# Refining a minibinder against a nucleotidyltransferase family protein

The target is a nucleotidyltransferase family protein from Pseudomonadota.

Target sequence: MRPSERLQHQRAAILELATRHHAAHLRVFGSVLHGNDREDSDIDLLADFQPGSTLFDVFALQEALEALLECKVDLATPNGLHARIRDAVLSEARAL

Starting binder sequence: SEFLEEVLGYLSDEDVARLRSLAREYKRTGDESLLEYIMRFFRFAVRLVAKQLGVKLSDKTVEQYVSMLKEIFVDNN

Modelled complex:
């Protein structure tokens, strides 16, 4: 099953998991968004974390998502994006 | 190195406290799964900072930085 198909199948569980980790506004970008994903593709996700969140908080959600989806997940925050690409990624990204 | 200093700068005081706590528990119990968790966090942090700075790192270079972080937080604790 391709990562894009896993994402659609598990949407409700993903959103619930994000809430438990104090994250919101989950969005997808990259190859999964465009349907160019292969079975070994990473899932590029973007999320907003509550103020005061740590790097461990982002890591913990990424680990939980990888376990749920059985795929590599690359979880980013808007501020964690390189400034050169931030506007492009934010414009491209679509809500789960 | 300058990149390693950047990684350390991304760690909040809470991140550092959490790392120190995990490393102490690892040393107390010998539970290798704690070390594996710490090492995965280091890989995550190194890759995140590389992306933030627009720097491409080979897998070999990532592991070199991860090893340096292990020395700082686990081996020299």
């Amino acid at each position: 099953m391709r990562p894009s198909e896993r994402l659609q199948h598990q949407r409700a569980a993903i959103l619930e998991l994000a809430t438990r980790h104090h994250a919101a506004h989950l969005r997808v970008f990259g190859s999964v968004l465009h349907g160019n994903d292969r079975e070994d593709s990473d899932i590029d996700l973007l999320a907003d974390f509550q103020p005061g969140s740590t790097l461990f908080d982002v890591f913990a959600l990424q680990e939980a998502l990888e376990a749920l989806l059985e795929c590599k997940v690359d979880l980013a925050t808007p501020n964690g994006l390189h400034a050169r690409i931030r506007d492009a990624v934010l414009s491209e990204a679509r809500a789960l | 190195s300058e990149f390693l200093e950047e990684v350390l700068g991304y760690l909040s005081d809470e991140d550092v406290a959490r790392l120190r706590s995990l490393a102490r528990e690892y040393k107390r119990t010998g539970d290798e799964s704690l070390l594996e968790y710490i090492m995965r966090f280091f890989r995550f942090a190194v890759r995140l900072v590389a992306k933030q700075l627009g720097v491409k790192l080979s897998d070999k270079t990532v592991e070199q930085y991860v090893s340096m972080l292990k020395e700082i937080f686990v081996d020299n604790n």

All structures and outcomes here are computed predictions, not measurements.

## Step 1: Q64E

When Q64E is introduced, the predicted complex is about as tight as that of the starting binder, our first reference. Neither glutamine nor glutamate at this site in the binder's helix 4 keeps contact with the target, so the new charge probably lacks a partner.

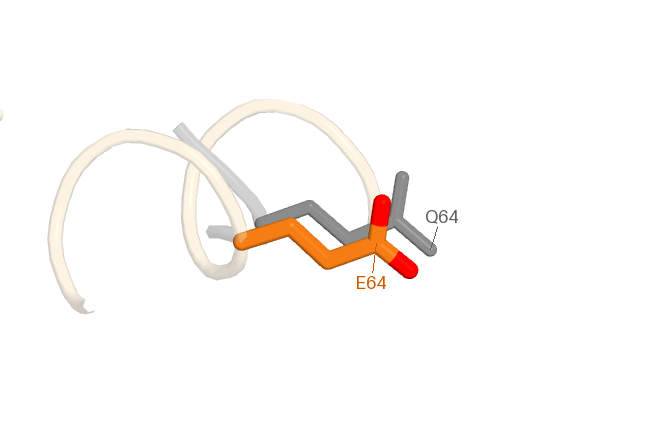
Q64E, with no target residue near enough to draw; close-ups show old side chains in gray, new ones in orange and target residues in blue. In every panel, a dashed line is a polar contact in that particular model; the text follows the consensus of the predictions, so the two can differ.

## Step 2: E14T

Once E14T is introduced, the binder is expected to hold neither more nor less tightly. Glutamate and threonine at this helix 2 position both rest against target Thr54, suggesting that the contact needs no charge.

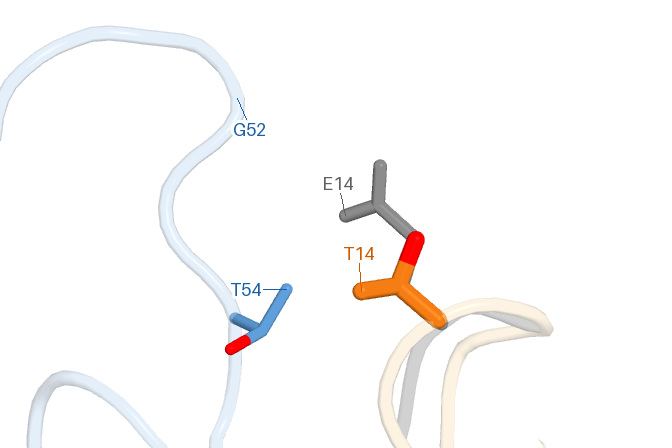
E14T beside target Gly52 and Thr54.

## Step 3: F41Y

Computed for F41Y: essentially unaltered binding. Either ring reaches from the binder's helix 3 to target Leu55, Phe56 and Phe59, and the added hydroxyl gains no hydrogen bond with this hydrophobic patch.

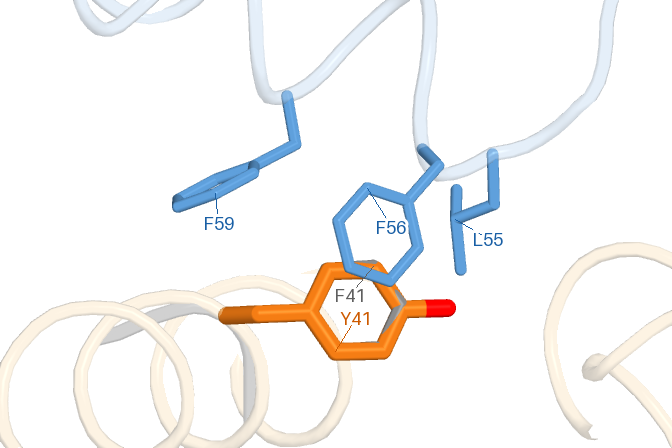
F41Y with target Leu55, Phe56 and Phe59.

## Step 4: G54T

With G54T in place, the modelled complex is about as tight as before. This binder loop position only grazes target His82, with or without the threonine side chain.

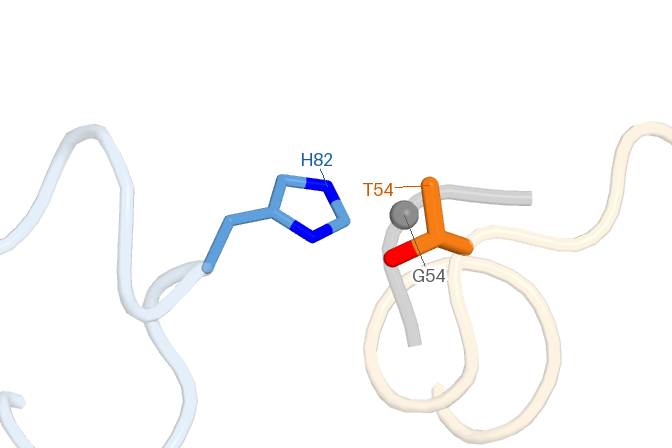
G54T near target His82.

## Step 5: D15I

Once D15I is made, predicted affinity stays level. Asp15, in the binder's helix 2, hydrogen-bonds to target Thr54 and the backbone of Leu55 and Phe56. Isoleucine loses those bonds but lies against all three residues, so nonpolar contact may compensate.

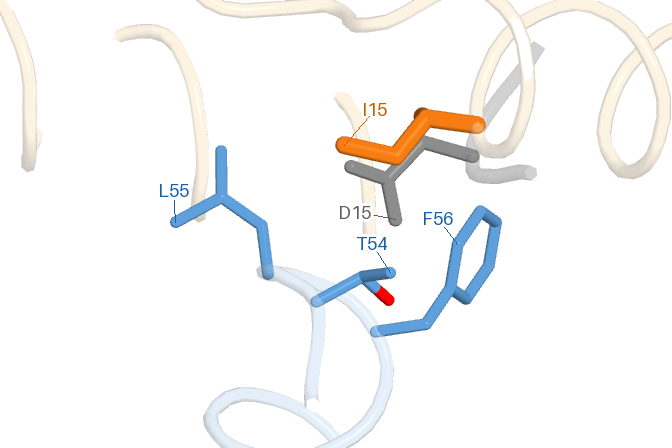
D15I with target Thr54, Leu55 and Phe56.

## Step 6: L19W

Computed for L19W: much the same binding. Leucine in the binder's helix 2 meets target Phe56, while tryptophan also reaches Phe59. However, binder Asp15, Leu22 and Tyr37 stop packing against Phe56, so the larger ring seems merely to redistribute contact.

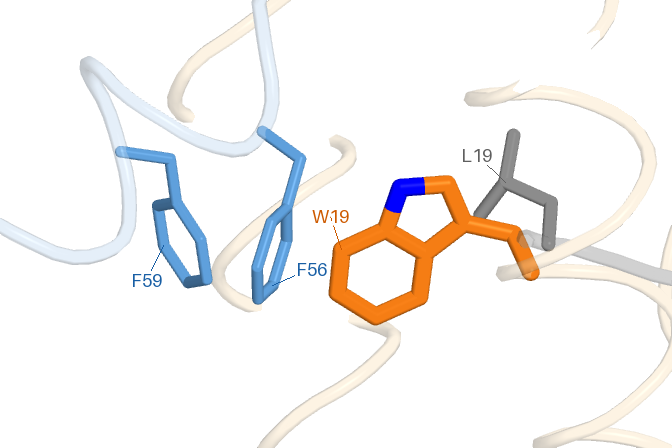
L19W beside target Phe56 and Phe59.

## Step 7: L53F

When L53F is introduced, the complex is predicted to be no tighter or weaker. Like leucine, the phenylalanine in the binder's helix 3 only brushes target His82.

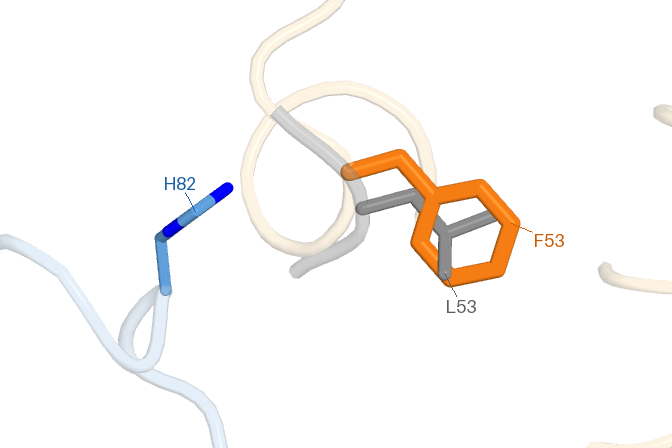
L53F near target His82.

## Step 8: L22K

After L22K, the binder's expected affinity is about the same. Leucine in helix 2 leans on target Phe56, which lysine hardly reaches, while binder Gln52 gains a hydrogen bond to the backbone of target Asn79. The lost packing may be minor, or offset by that bond.

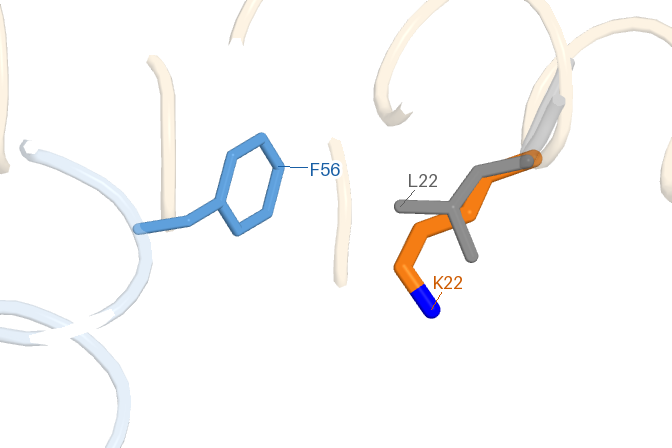
L22K beside target Phe56.

## Step 9: E14Y

For E14Y, computed binding is essentially unchanged. Tyrosine sits against target Thr54 just as glutamate and threonine do, and its ring finds no further partner.

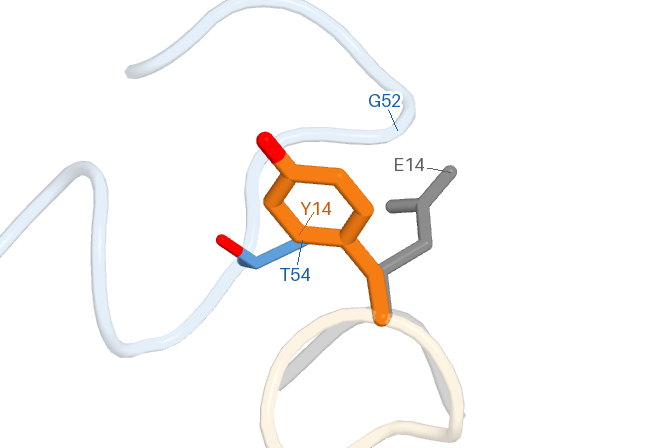
E14Y with target Gly52 and Thr54.

## Step 10: K51D

When K51D is introduced, the modelled complex holds about as well as the reference. Lys51, in the binder's helix 3, forms a salt bridge with target Asp74, whereas aspartate only skims target His82. Since reversing the charge is tolerated, the bridge probably contributes little.

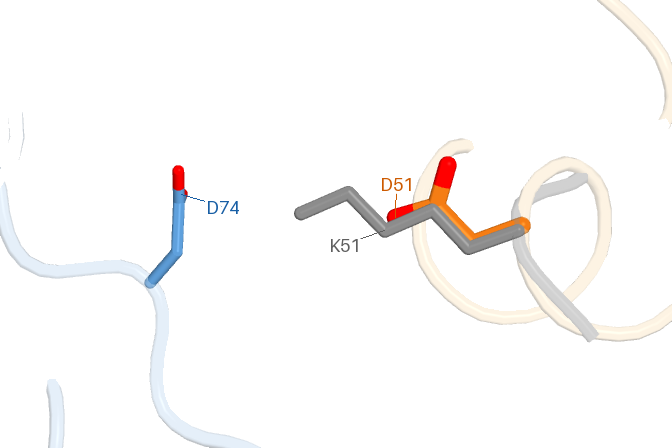
K51D near target Asp74.

## Step 11: F44Y

Once F44Y is introduced, the binder neither gains nor loses appreciable predicted affinity. The ring in helix 3 keeps target Leu55, Phe59 and Gln62 as neighbours but loses Val58. A hydroxyl appears to offer this mostly nonpolar surface nothing useful.

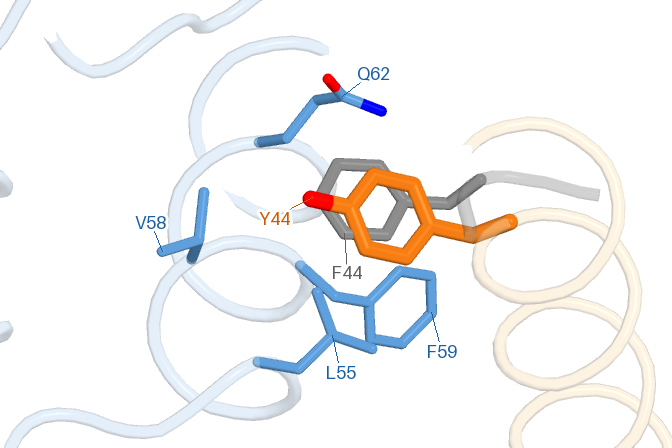
F44Y with target Leu55, Val58, Phe59 and Gln62.

## Step 12: D15A

Computed for D15A: binding comparable to the reference, which is still the starting binder. Alanine gives up aspartate's hydrogen bonds and touches only target Phe56. As with isoleucine, this suggests that those bonds bring little net benefit, perhaps because polar groups must shed water to form them.

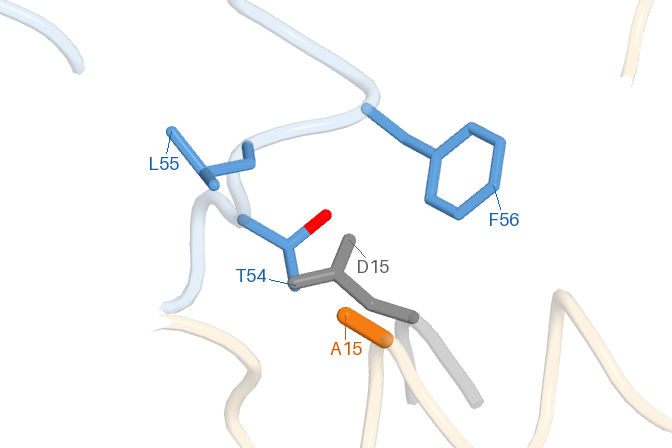
D15A beside target Thr54, Leu55 and Phe56.

## Step 13: K51F

When K51F is introduced, the predicted complex is tighter. The salt bridge to target Asp74 disappears, and the ring settles against target Phe29, Ala76 and Leu81. Nearby, binder Leu48 now reaches target Ala76, and binder Gln52 trades its hydrogen bond to the target backbone at Leu81 for ones at Thr77 and Gly80.

Aspartate also removes the bridge, without benefit, so the gain probably comes from covering hydrophobic surface and from the accompanying adjustments. A residue in a salt bridge can have better partners within reach. The K51F design becomes the reference.

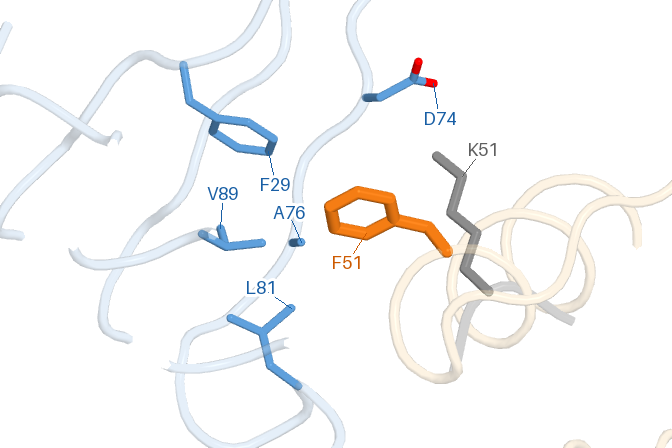
K51F among target Phe29, Asp74, Ala76, Leu81 and Val89.

## Step 14: Y37M

Once Y37M is added, the binder is expected to hold about as tightly as the new reference. Tyrosine in helix 3 spans target Phe56 and Phe59, while methionine keeps only Phe59. A flexible nonpolar side chain seems sufficient here.

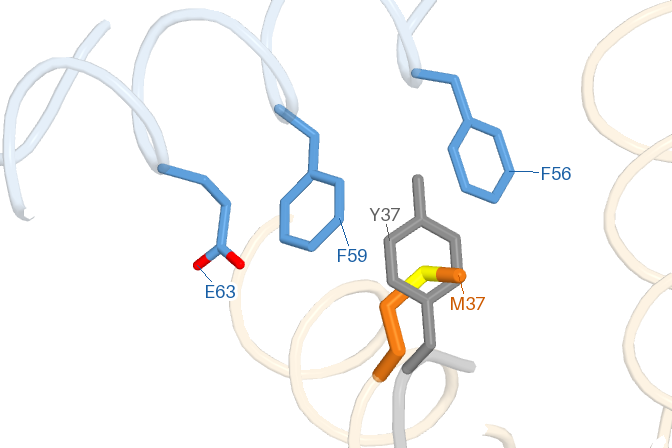
Y37M with target Phe56, Phe59 and Glu63.

## Step 15: L53N

Computed for L53N: no real change in binding. In this reference, binder residue 53 hydrogen-bonds to target Arg84 through its own backbone. Asparagine preserves that bond, which may explain why the side chain matters so little.

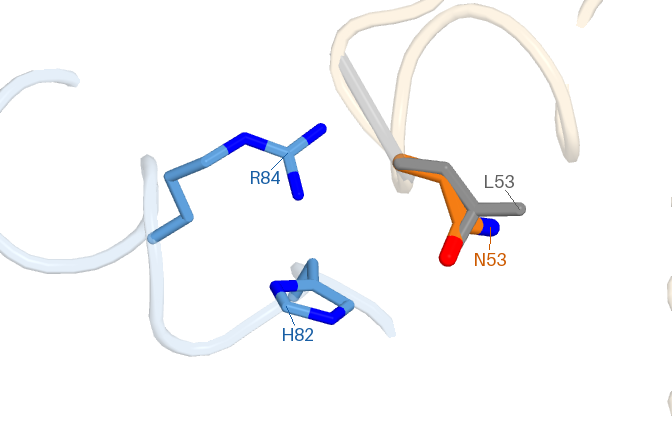
L53N near target His82 and Arg84.

## Step 16: L48F

When L48F is introduced, the modelled complex becomes tighter. Leucine, in the binder's helix 3, touches target Leu55 and Ala76. Phenylalanine keeps both and adds Val58, Leu75 and Thr77, reaching across from a target helix to a strand.

The broader, flat side chain probably fills this space more completely, outweighing binder Gln52's loss of a hydrogen bond to target Gly80 and of packing against Leu81. The reference now carries both K51F and L48F.

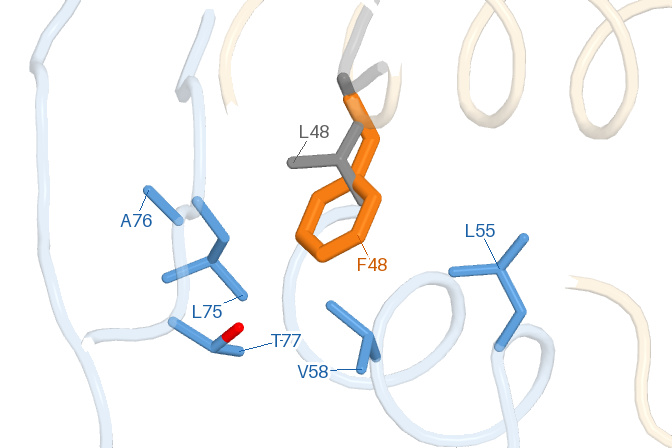
L48F among target Leu55, Val58, Leu75, Ala76 and Thr77.

## Step 17: F41Y

Once F41Y is made in this reference, predicted affinity again stays level. The ring retains target Leu55, Phe56 and Phe59. Binder Glu14, Asp15 and Leu22 lose some packing at no evident cost, consistent with their earlier tolerance of replacement.

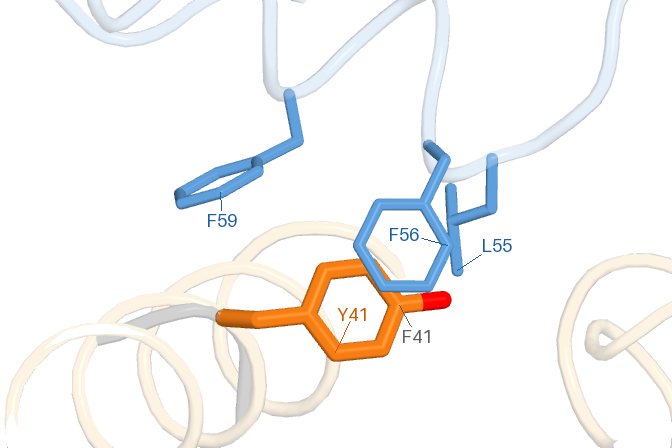
F41Y beside target Leu55, Phe56 and Phe59.

## Step 18: F48W

Computed for F48W: far weaker binding. Tryptophan still meets target Leu55, Val58 and Thr77, but exchanges packing against Leu75 and Ala76 for a hydrogen bond to the Leu75 backbone. Binder Phe51 loses target Leu81, and binder Gln52 loses its hydrogen bonds to target Thr77.

New contacts from binder Tyr10, Gln52 and Leu53 to target Gly80, Leu81 and His82, respectively, do not compensate. The indole is probably too bulky, shifting its neighbours out of their favored positions. The reference keeps Phe48.

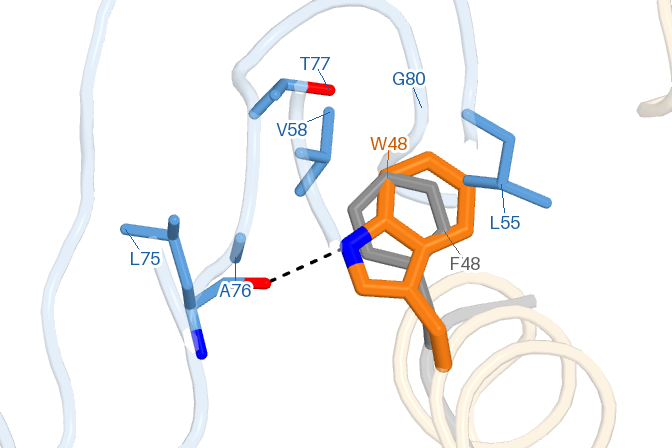
F48W among target Leu55, Val58, Leu75, Ala76, Thr77 and Gly80.

## The final design and what the target wants

The best design carries L48F and K51F and is predicted to bind far more tightly than the starting binder.

Final sequence: SEFLEEVLGYLSDEDVARLRSLAREYKRTGDESLLEYIMRFFRFAVRFVAFQLGVKLSDKTVEQYVSMLKEIFVDNN

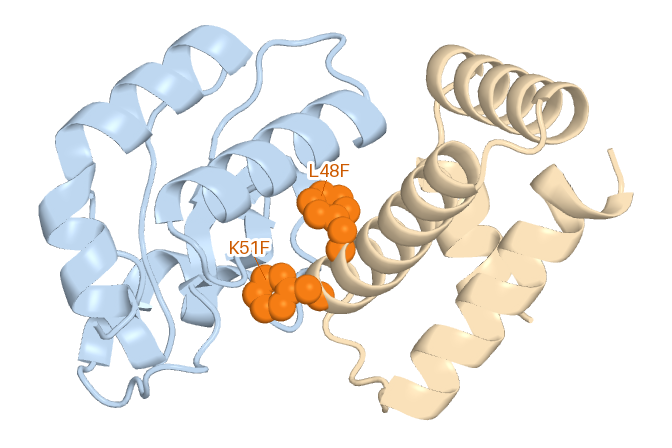
The final complex, with the target pale blue, the binder pale orange and the changed side chains as orange spheres.

The predictions favor a binder whose helix 3 presents a long hydrophobic face. Phenylalanine suits position 48, between target Leu55, Val58 and residues 75 to 77, and position 51, against target Phe29, Ala76 and Leu81. Binder positions 41 and 44 cover the patch around target Leu55 and Phe59, with phenylalanine or tyrosine serving similarly. Alongside them, binder Gln52 hydrogen-bonds to target Thr77 and His82, and binder Arg40 pairs with target Glu63, although neither is tested by replacement.

Binder positions 14, 15, 19, 22, 37, 53, 54 and 64 accept the replacements tried without clear gain or loss. The models favor nonpolar packing over the salt bridge at position 51, and they argue against overfilling position 48, where phenylalanine improves on leucine but tryptophan sharply lowers predicted affinity.